The target was an anti-sigma factor antagonist from Bacilli: MNLQVDLHEENSVQHFKVVGEIDAFTAPVLREKLSEHPVKEGMKAEIDLSDVEYMDSTGLGVFVGYFKQVKESGGQVKITGLSPRLKRLFDITGLDEVMDIEAHKEDKGGFNDATV

The starting binder was an antibody Fv: VH: DVQLQESGPSLVKPSQTLSLTCSVTGDSVKRGFWSWIRKFPGNRLEYMGYVFPLGITNYNPSLKSRISITRDTSKNQYYLDLNSVTTEDTATYYCANFTLSYWGQGTLVTVSA VL: DIVLTQSPATLSVTPGNSVSLSCRASQSVGRKLHWYQQKSHESPRLLIKYASELMSGIPSRFSGSGSGTDFTLSINSVETEDFGMYFCQQRGLFSQTFGGGTKLEIK

The predicted pose of the binder on its target:
């Protein structure tokens, strides 16, 4: 399986760690994992993509759909570990122009964070 | 070189559905955001909404019960449906890419009995 | 919903003079504020993105500044081709609104 999603809750924050490739074949697994915990009013979620080797527009669509659910419930979502490759996908699709992108203090590897 | 072209009727009767097509060349509608915007008489712009991959949409709250934006990736087109129109929906309608750096030429739609 | 208020609504200027156009947001948009020009019978044209980033092909007499809630579009030495409507827009993932516009016209 090219995709693994680990979930744990800490201090009322849902933490997702995604590993592998996110494409049309793995996107259904990702969507199911994100939906395993009902979105609650004021929910906070963090999604670590630092070990995602590949993602396409289908994968972004899953995340944007999730962001919408959480935002409509008054919650917050933070993406961490955006590699330079994933950041370029945000650029190409225009997502970086509508999200707040922050460089890490340790941006030697080029990782970024993104919030809605 | 990205080009967008609106097509559809120029006259629609009240209570009908306004349906427009945007044809895109030079880029693919299967990725990124694809928008509809309108300009009213008197030069007020209104962002109507977008469609994003997997058919994810976001609509202006003032239109949410009446608007639908869809796409057909095989034709490289996306569409606007606005239900139950009134004369207040008379406007020039534009399709545009996500950053609004590429716009269609616009099409005037008049809603009149 | 984020409201953008542009002022003045109309600005009359003699070519060669400089002008500034204001856009105020009802809540902070960071730097995600964009400026468009629309001349008669044309589609809008993106001039400036992210408050101050001038688009390729836009004359350097155009500039933008501001962040948070208060933004300014400046045109140094207005030329006759600059007359028309100017709009600000904020664009987030789930909220996108335009200001009411400023008409720039010959004095």
């Amino acid at each position: 399986m090219n995709l693994q999603v680990d979930l744990h809750e800490e201090n009322s924050v849902q933490h997702f760690k995604v590993v592998g490739e996110i494409d049309a074949f793995t996107a259904p697994v990702l969507r199911e994992k994100l939906s395993e915990h009902p979105v609650k009013e004021g929910m906070k979620a963090e999604i670590d993509l630092s070990d995602v080797e590949y993602m396409d527009s289908t994968g972004l669509g899953v995340f944007v759909g999730y962001f919408k659910q959480v935002k409509e419930s008054g919650g917050q979502v933070k993406i961490t570990g955006l590699s330079p490759r994933l950041k370029r996908l945000f650029d190409i699709t225009g997502l970086d122009e509508v999200m707040d992108i922050e460089a890490h203090k340790e941006d030697k590897g080029g990782f970024n964070d993104a919030t809605v | 070189d990205v080009q967008l072209q609106e097509s559809g009727p120029s006259l629609v009767k009240p209570s009908q559905t306004l349906s427009l097509t945007c044809s895109v060349t030079g880029d693919s509608v299967k990725r990124g955001f694809w928008s509809w915007i309108r300009k009213f008489p008197g030069n007020r712009l209104e962002y109507m909404g977008y469609v994003f991959p997997l058919g994810i949409t976001n609509y202006n709250p003032s239109l949410k019960s009446r608007i639908s934006i869809t796409r057909d990736t095989s034709k490289n087109q996306y569409y606007l449906d606005l239900n139950s129109v009134t004369t207040e929906d008379t406007a020039t309608y534009y399709c545009a890419n996500f950053t609004l750096s590429y716009w269609g030429q616009g099409t005037l739609v008049t809603v009149s009995a | 919903d984020i409201v953008l208020t542009q002022s003045p609504a109309t600005l009359s200027v003699t070519p060669g003079n400089s002008v500034s156009l204001s856009c105020r947001a009802s809540q902070s948009v960071g730097r995600k504020l964009h400026w468009y020009q629309q001349k008669s019978h044309e589609s809008p044209r993106l001039l400036i993105k992210y408050a101050s980033e001038l688009m390729s092909g836009i004359p350097s007499r155009f500039s933008g500044s501001g962040s948070g809630t208060d933004f300014t579009l400046s045109i140094n030495s207005v030329e006759t081709e600059d007359f028309g409507m100017y709009f600000c827009q904020q664009r987030g993932l789930f909220s996108q609104t335009f200001g009411g516009g400023t008409k720039l016209e010959i004095k």

The site was mostly helical, covering target residues from S57 to K71 and from I92 to D100, plus V116. Heavy CDR-H2 lay along the first stretch, CDR-H3 met the second, and light CDR-L3 reached both. Numbering is sequential along each chain, not by an antibody scheme. All structures and binding effects described here were computed, not observed.

Heavy F33→P, in CDR-H1, improved the modelled interface and became the current lead. The phenylalanine had rested against target T93, G94 and L95, whereas proline only grazed T93. Lost contact does not explain a gain, though proline may have stiffened the loop or relieved crowding.

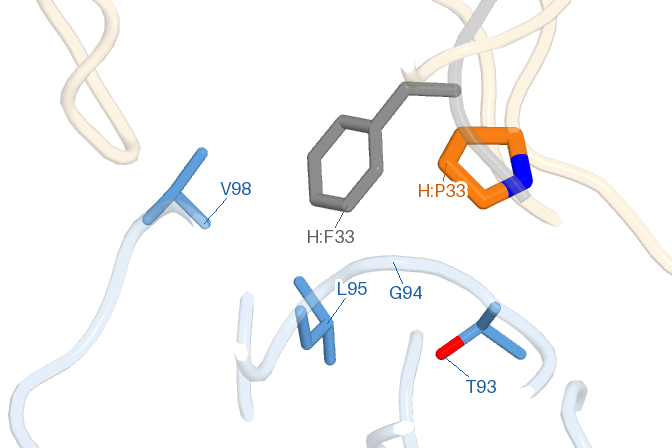
Heavy F33→P near target T93, G94 and L95, with the old side chain gray, the new one orange and target residues blue. Each close-up shows one of several predicted models, with close polar atoms joined by dashes; the text follows the consensus of the predictions, so the two can differ.

Heavy T99→K, in CDR-H3, was predicted to destabilize the complex severely. Threonine had sat against target E97. Lysine did not pair with that acid, reaching instead to target T93, G94 and the backbone of D91, while light K32 lost its salt bridge to target D100. The long side chain seems to have disturbed its surroundings.

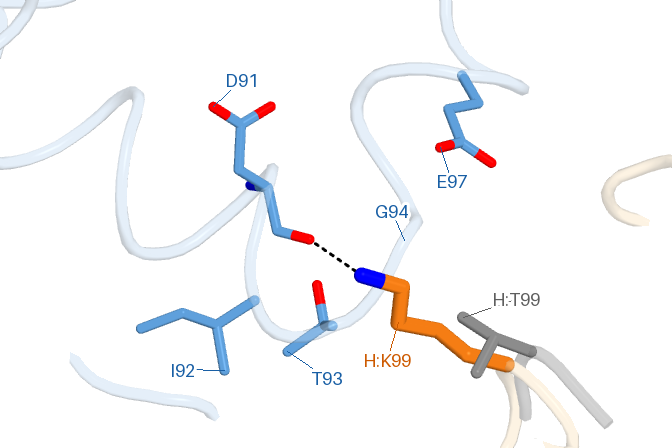
Heavy T99→K with target D91, T93, G94 and E97.

With heavy R31→D, in CDR-H1, predicted affinity was higher, and the replacement joined P33 in the current lead. Arginine had hydrogen-bonded to target S57 through its own backbone. Aspartate lay against that serine and bonded through its side chain, plausibly because a short carboxylate is a good partner for a nearby hydroxyl.

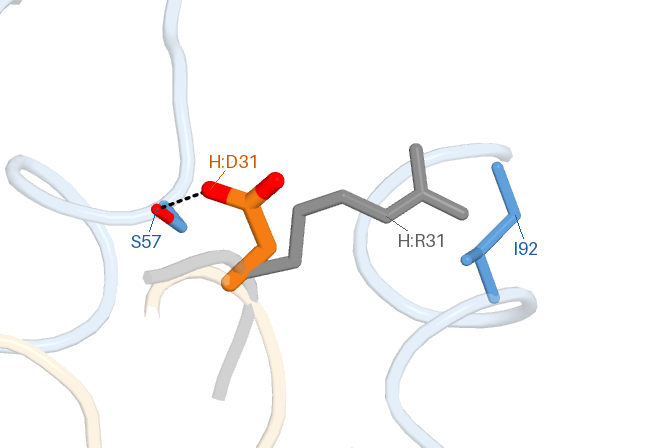
Heavy R31→D beside target S57 and I92.

The modelled interface deteriorated sharply with heavy F52→L, in CDR-H2. The ring had spanned target L60, V64 and L95, joining the site's two stretches, and leucine kept only V64. This patch apparently needed breadth as well as hydrophobicity.

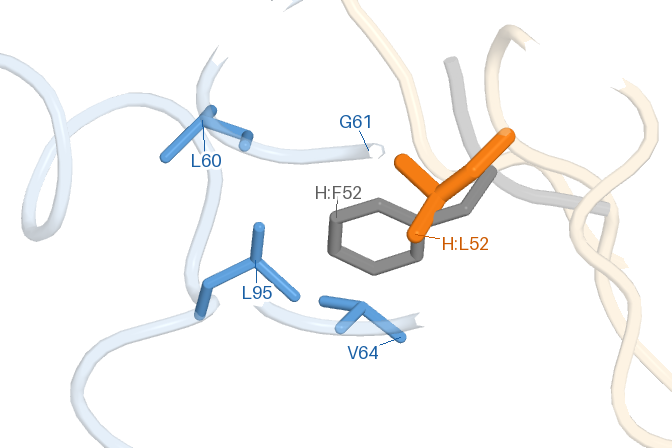
Heavy F52→L among target L60, G61, V64 and L95.

Light F94→K, in CDR-L3, was computed to be highly unfavorable, and no reliable binding mode emerged. Phenylalanine had nestled among target F67, K68, K71 and V116. The replacement probably both gave up that packing and brought a positive charge close to the target's lysines.

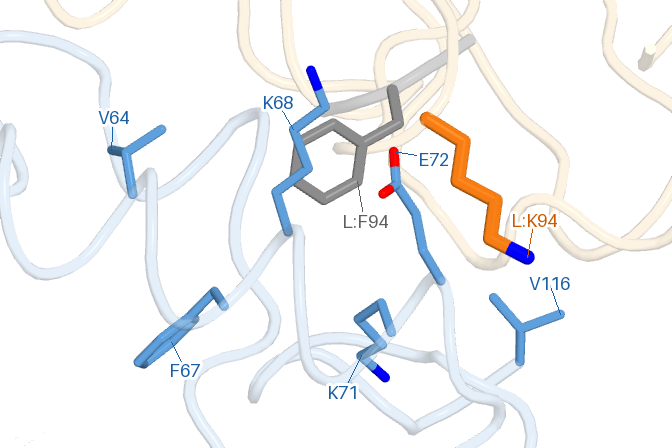
Light F94→K with target F67, K68, K71 and V116.

Predicted affinity was far lower for light R91→G, also in CDR-L3, and the antibody could not be placed with confidence. Arginine had formed a salt bridge with target E97 and leaned on V98. Glycine can do neither, and may also have loosened the loop.

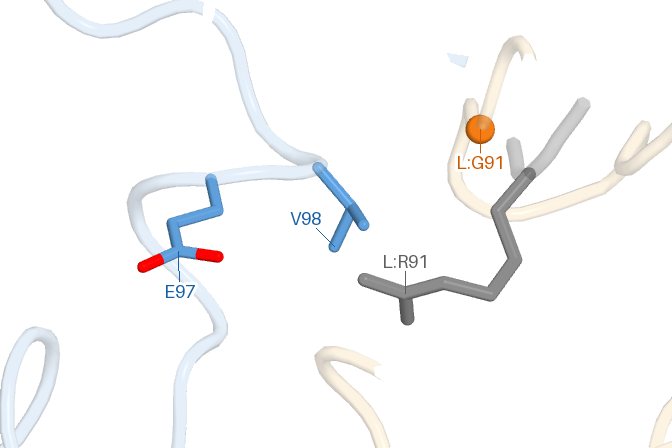
Light R91→G next to target E97 and V98.

Next door, light G92→L was predicted to be strongly destabilizing. Glycine had only brushed target V98. Leucine reached target E97, but across the interface heavy D31 lost its side-chain bond to target S57 and heavy P33 left target T93. The added bulk may have nudged the whole antibody out of position.

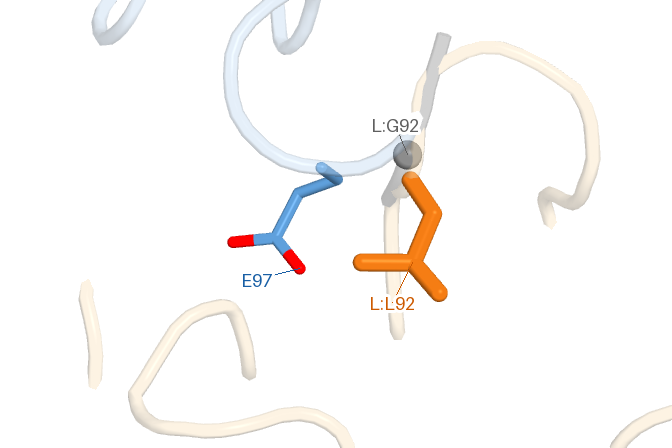
Light G92→L near target E97, with the old binder laid onto the new pose.

Heavy P53→S, in CDR-H2, lowered predicted affinity. Proline had rested on target S57, and serine hydrogen-bonded to that residue's backbone instead. Heavy D31 lost its own hold on S57, so the new bond came with the loss of an old one, and proline's rigidity was perhaps missed too.

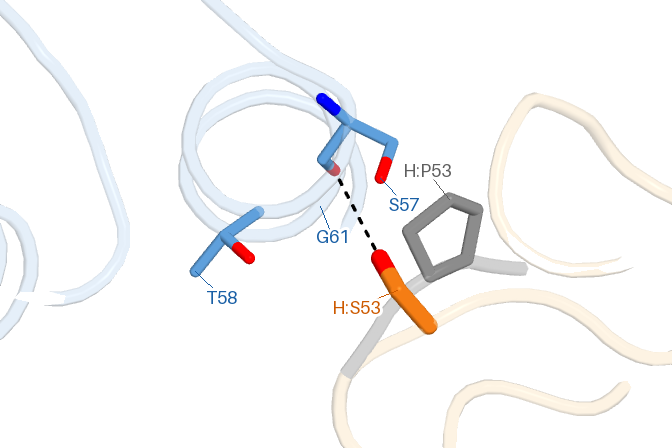
Heavy P53→S with target S57, T58 and G61.

Heavy D31→S and light L93→N together were computed to be very unfavorable, leaving the pose uncertain. The aspartate had bonded to target S57, and the leucine had sat among target F67, V98 and V116. A polar amide would suit that greasy patch poorly, but the two effects could not be separated.

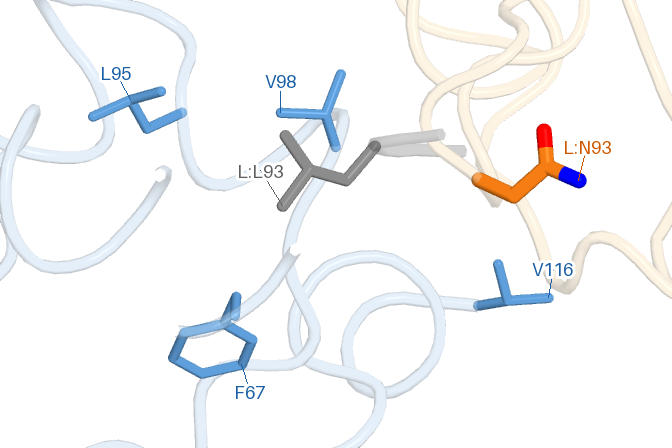
Light L93→N among target F67, L95, V98 and V116.

When heavy L54→Y was combined with light G92→W, the modelled interface deteriorated greatly. The antibody adopted a different pose. Heavy L54 had covered target T58, G61 and V62, whereas tyrosine lay farther along the helix, at V64, G65 and K68. The tryptophan, replacing a glycine that skimmed target V98, leaned on heavy Y54. Either large ring might have forced the move.

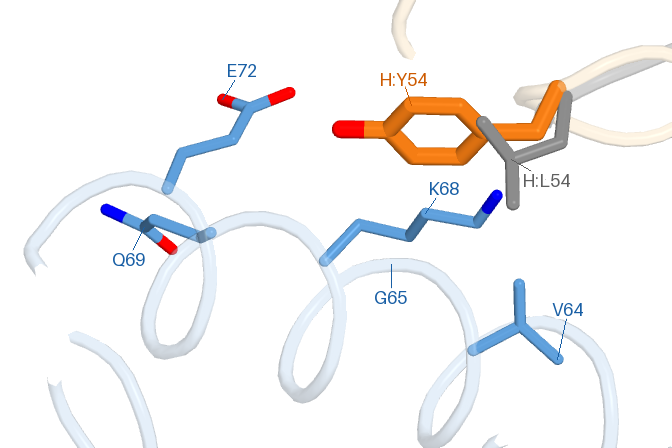
Heavy L54→Y near target V64, G65 and K68, with the old binder laid onto the new pose.

Pairing heavy F52→I with light G92→N gave much lower predicted affinity and no dependable model of the complex. The variant removed the ring lying across target L60, V64 and L95 and added a polar side chain near target V98. Either change could have been responsible.

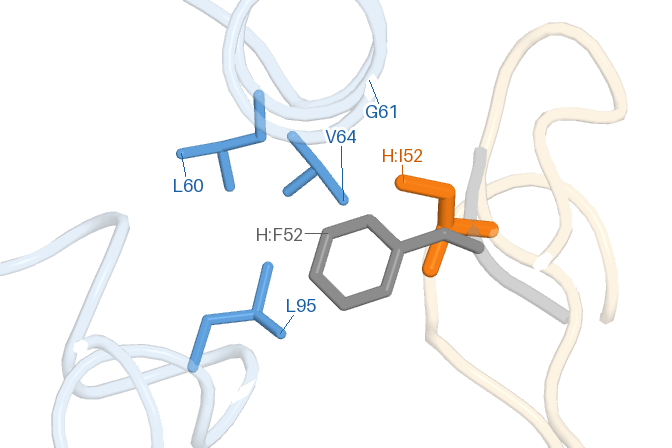
Heavy F52→I with target L60, G61, V64 and L95.

Heavy P33→F with heavy L54→G was predicted to destabilize the complex substantially. The restored phenylalanine touched target L95 as well as T93, but glycine made no lasting contact where leucine had covered target T58, G61 and V62. Baring that surface was probably costly, although the variant also undid an earlier gain.

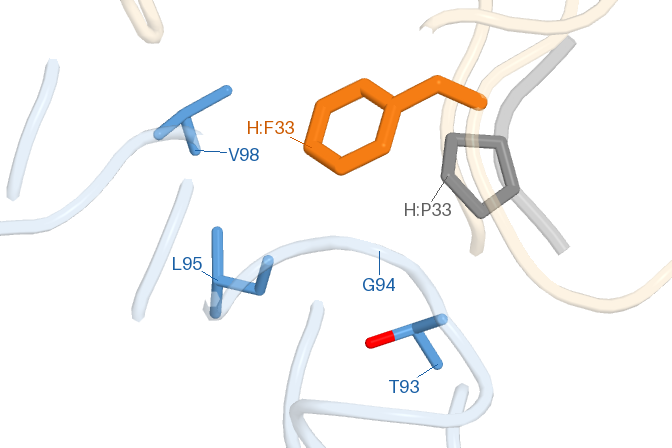
Heavy P33→F beside target T93, G94 and L95.

On its own, heavy L54→R made the modelled interface much poorer. Arginine hydrogen-bonded to target T58 but gave up leucine's contacts with G61 and V62, and heavy D31 lost its side-chain bond to target S57. A long, charged residue seems ill-suited to this largely nonpolar surface, particularly with the target's own R31 nearby.

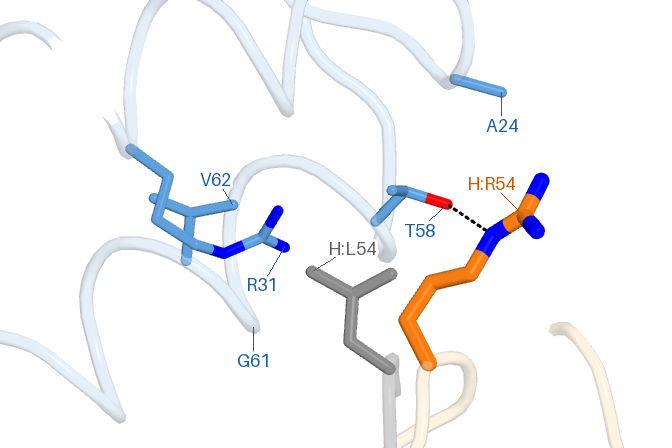
Heavy L54→R with target R31, T58, G61 and V62.

Heavy I56→F, in CDR-H2, was computed to be unfavorable. Isoleucine had contacted target G61, V64 and G65, and the ring traded G61 for K68. That target lysine gained a hydrogen bond to heavy N58 but lost the one to the backbone of heavy T57, suggesting that the larger side chain disturbed a close fit.

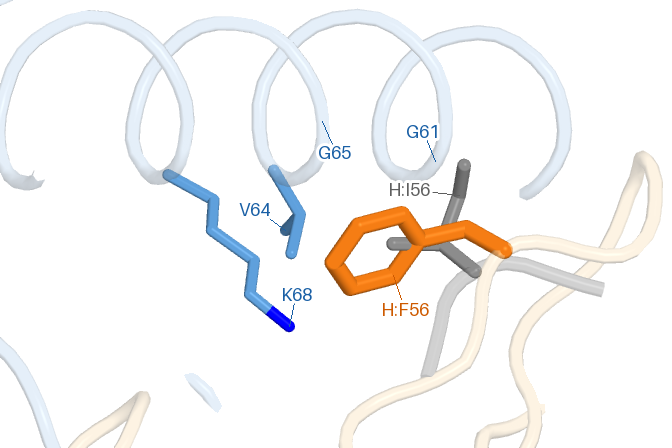
Heavy I56→F along target G61, V64, G65 and K68.

Heavy G32→K and heavy L54→I together were predicted to stabilize the complex, and both entered the current lead. Lysine lightly touched target I92, where glycine had made no lasting contact, and isoleucine kept leucine's partners, target T58, G61 and V62. Heavy F52 also regained target G61. These small changes do not clearly explain the gain, and neither replacement can be credited alone.

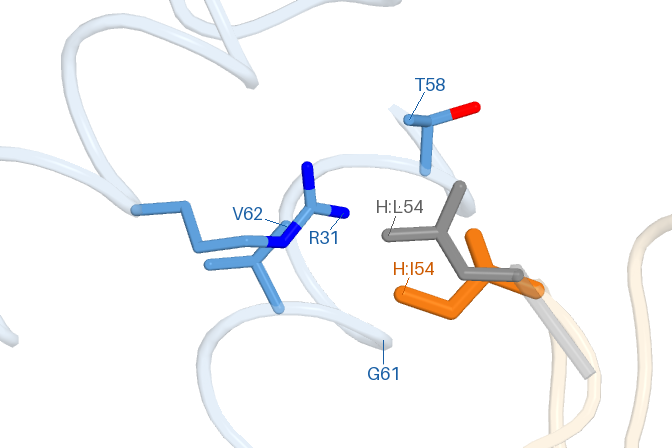
Heavy L54→I with target R31, T58, G61 and V62.

Heavy F52→I, now made singly, was computed to be highly unfavorable and yielded no trustworthy pose. The phenylalanine had been covering target L60, G61, V64 and L95. Like leucine before it, isoleucine was probably too small to stand in for the flat ring.

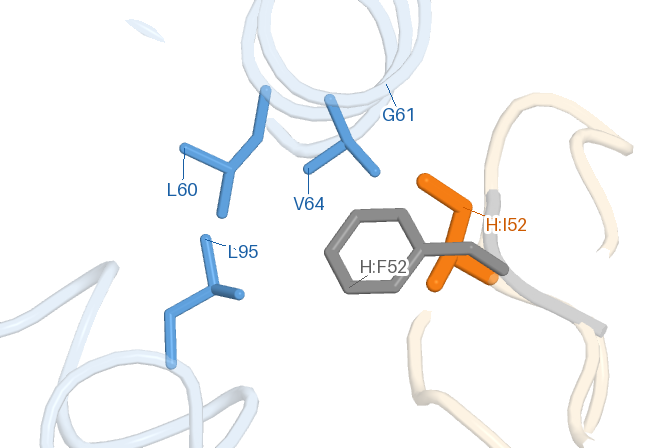
Heavy F52→I near target L60, G61, V64 and L95, with the variant laid onto the earlier design's pose.

With heavy P53→F and heavy F98→P combined, predicted affinity fell steeply and the binding mode was left unresolved. Proline had sat against target S57, and the CDR-H3 phenylalanine against target G94 and V98. Crowding at the first spot, lost packing at the second or altered loop shapes could each have contributed.

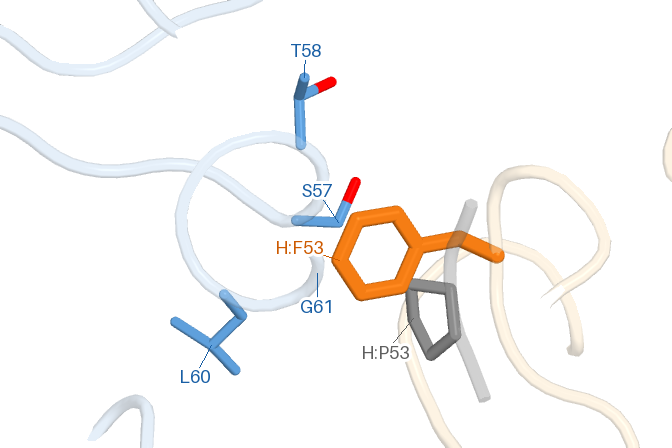
Heavy P53→F beside target S57, T58, L60 and G61.

The best design overall carried heavy R31→D, G32→K, F33→P and L54→I, with the light chain unchanged. Its modelled interface was confidently placed and greatly improved over the start.

Its sequence was: VH: DVQLQESGPSLVKPSQTLSLTCSVTGDSVKDKPWSWIRKFPGNRLEYMGYVFPIGITNYNPSLKSRISITRDTSKNQYYLDLNSVTTEDTATYYCANFTLSYWGQGTLVTVSA VL: DIVLTQSPATLSVTPGNSVSLSCRASQSVGRKLHWYQQKSHESPRLLIKYASELMSGIPSRFSGSGSGTDFTLSINSVETEDFGMYFCQQRGLFSQTFGGGTKLEIK

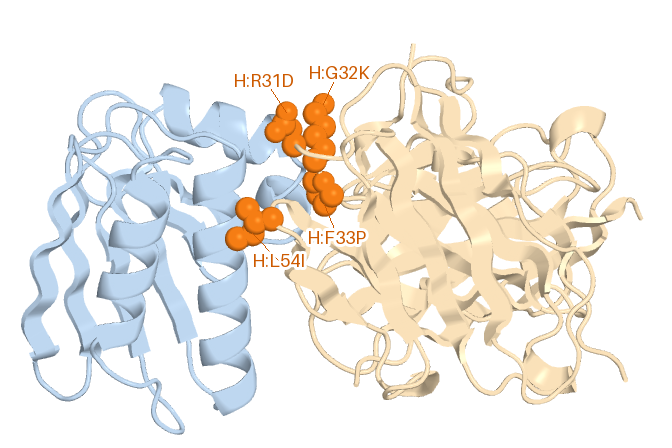
The whole final complex, with the target pale blue, the binder pale orange and side chains that differ from the start as orange spheres.

For this target, the predictions favor a close hydrophobic fit with a few well-placed polar partners. Aromatic rings belong at heavy 52, across target L60, V64 and L95, and at light 94, against target F67, K68 and K71. Medium aliphatic side chains at heavy 54 and 56 suit the helix face around target G61 and G65. Light L93 and heavy F98 also cover nonpolar surface around target V98, though neither was replaced alone.

Among polar contacts, the models favor aspartate at heavy 31 for target S57, and retain positive charges facing the acids: light R91 and K49 at target E97, and light K32 at target D100. They also prefer compact residues around these anchors, namely proline at heavy 33 and 53, threonine at heavy 99 and glycine at light 92. The changes to avoid are shrinking heavy F52, putting positive charge at heavy 54, heavy 99 or light 94, and adding bulk at heavy 56 or light 92, where new contacts came at the expense of existing ones.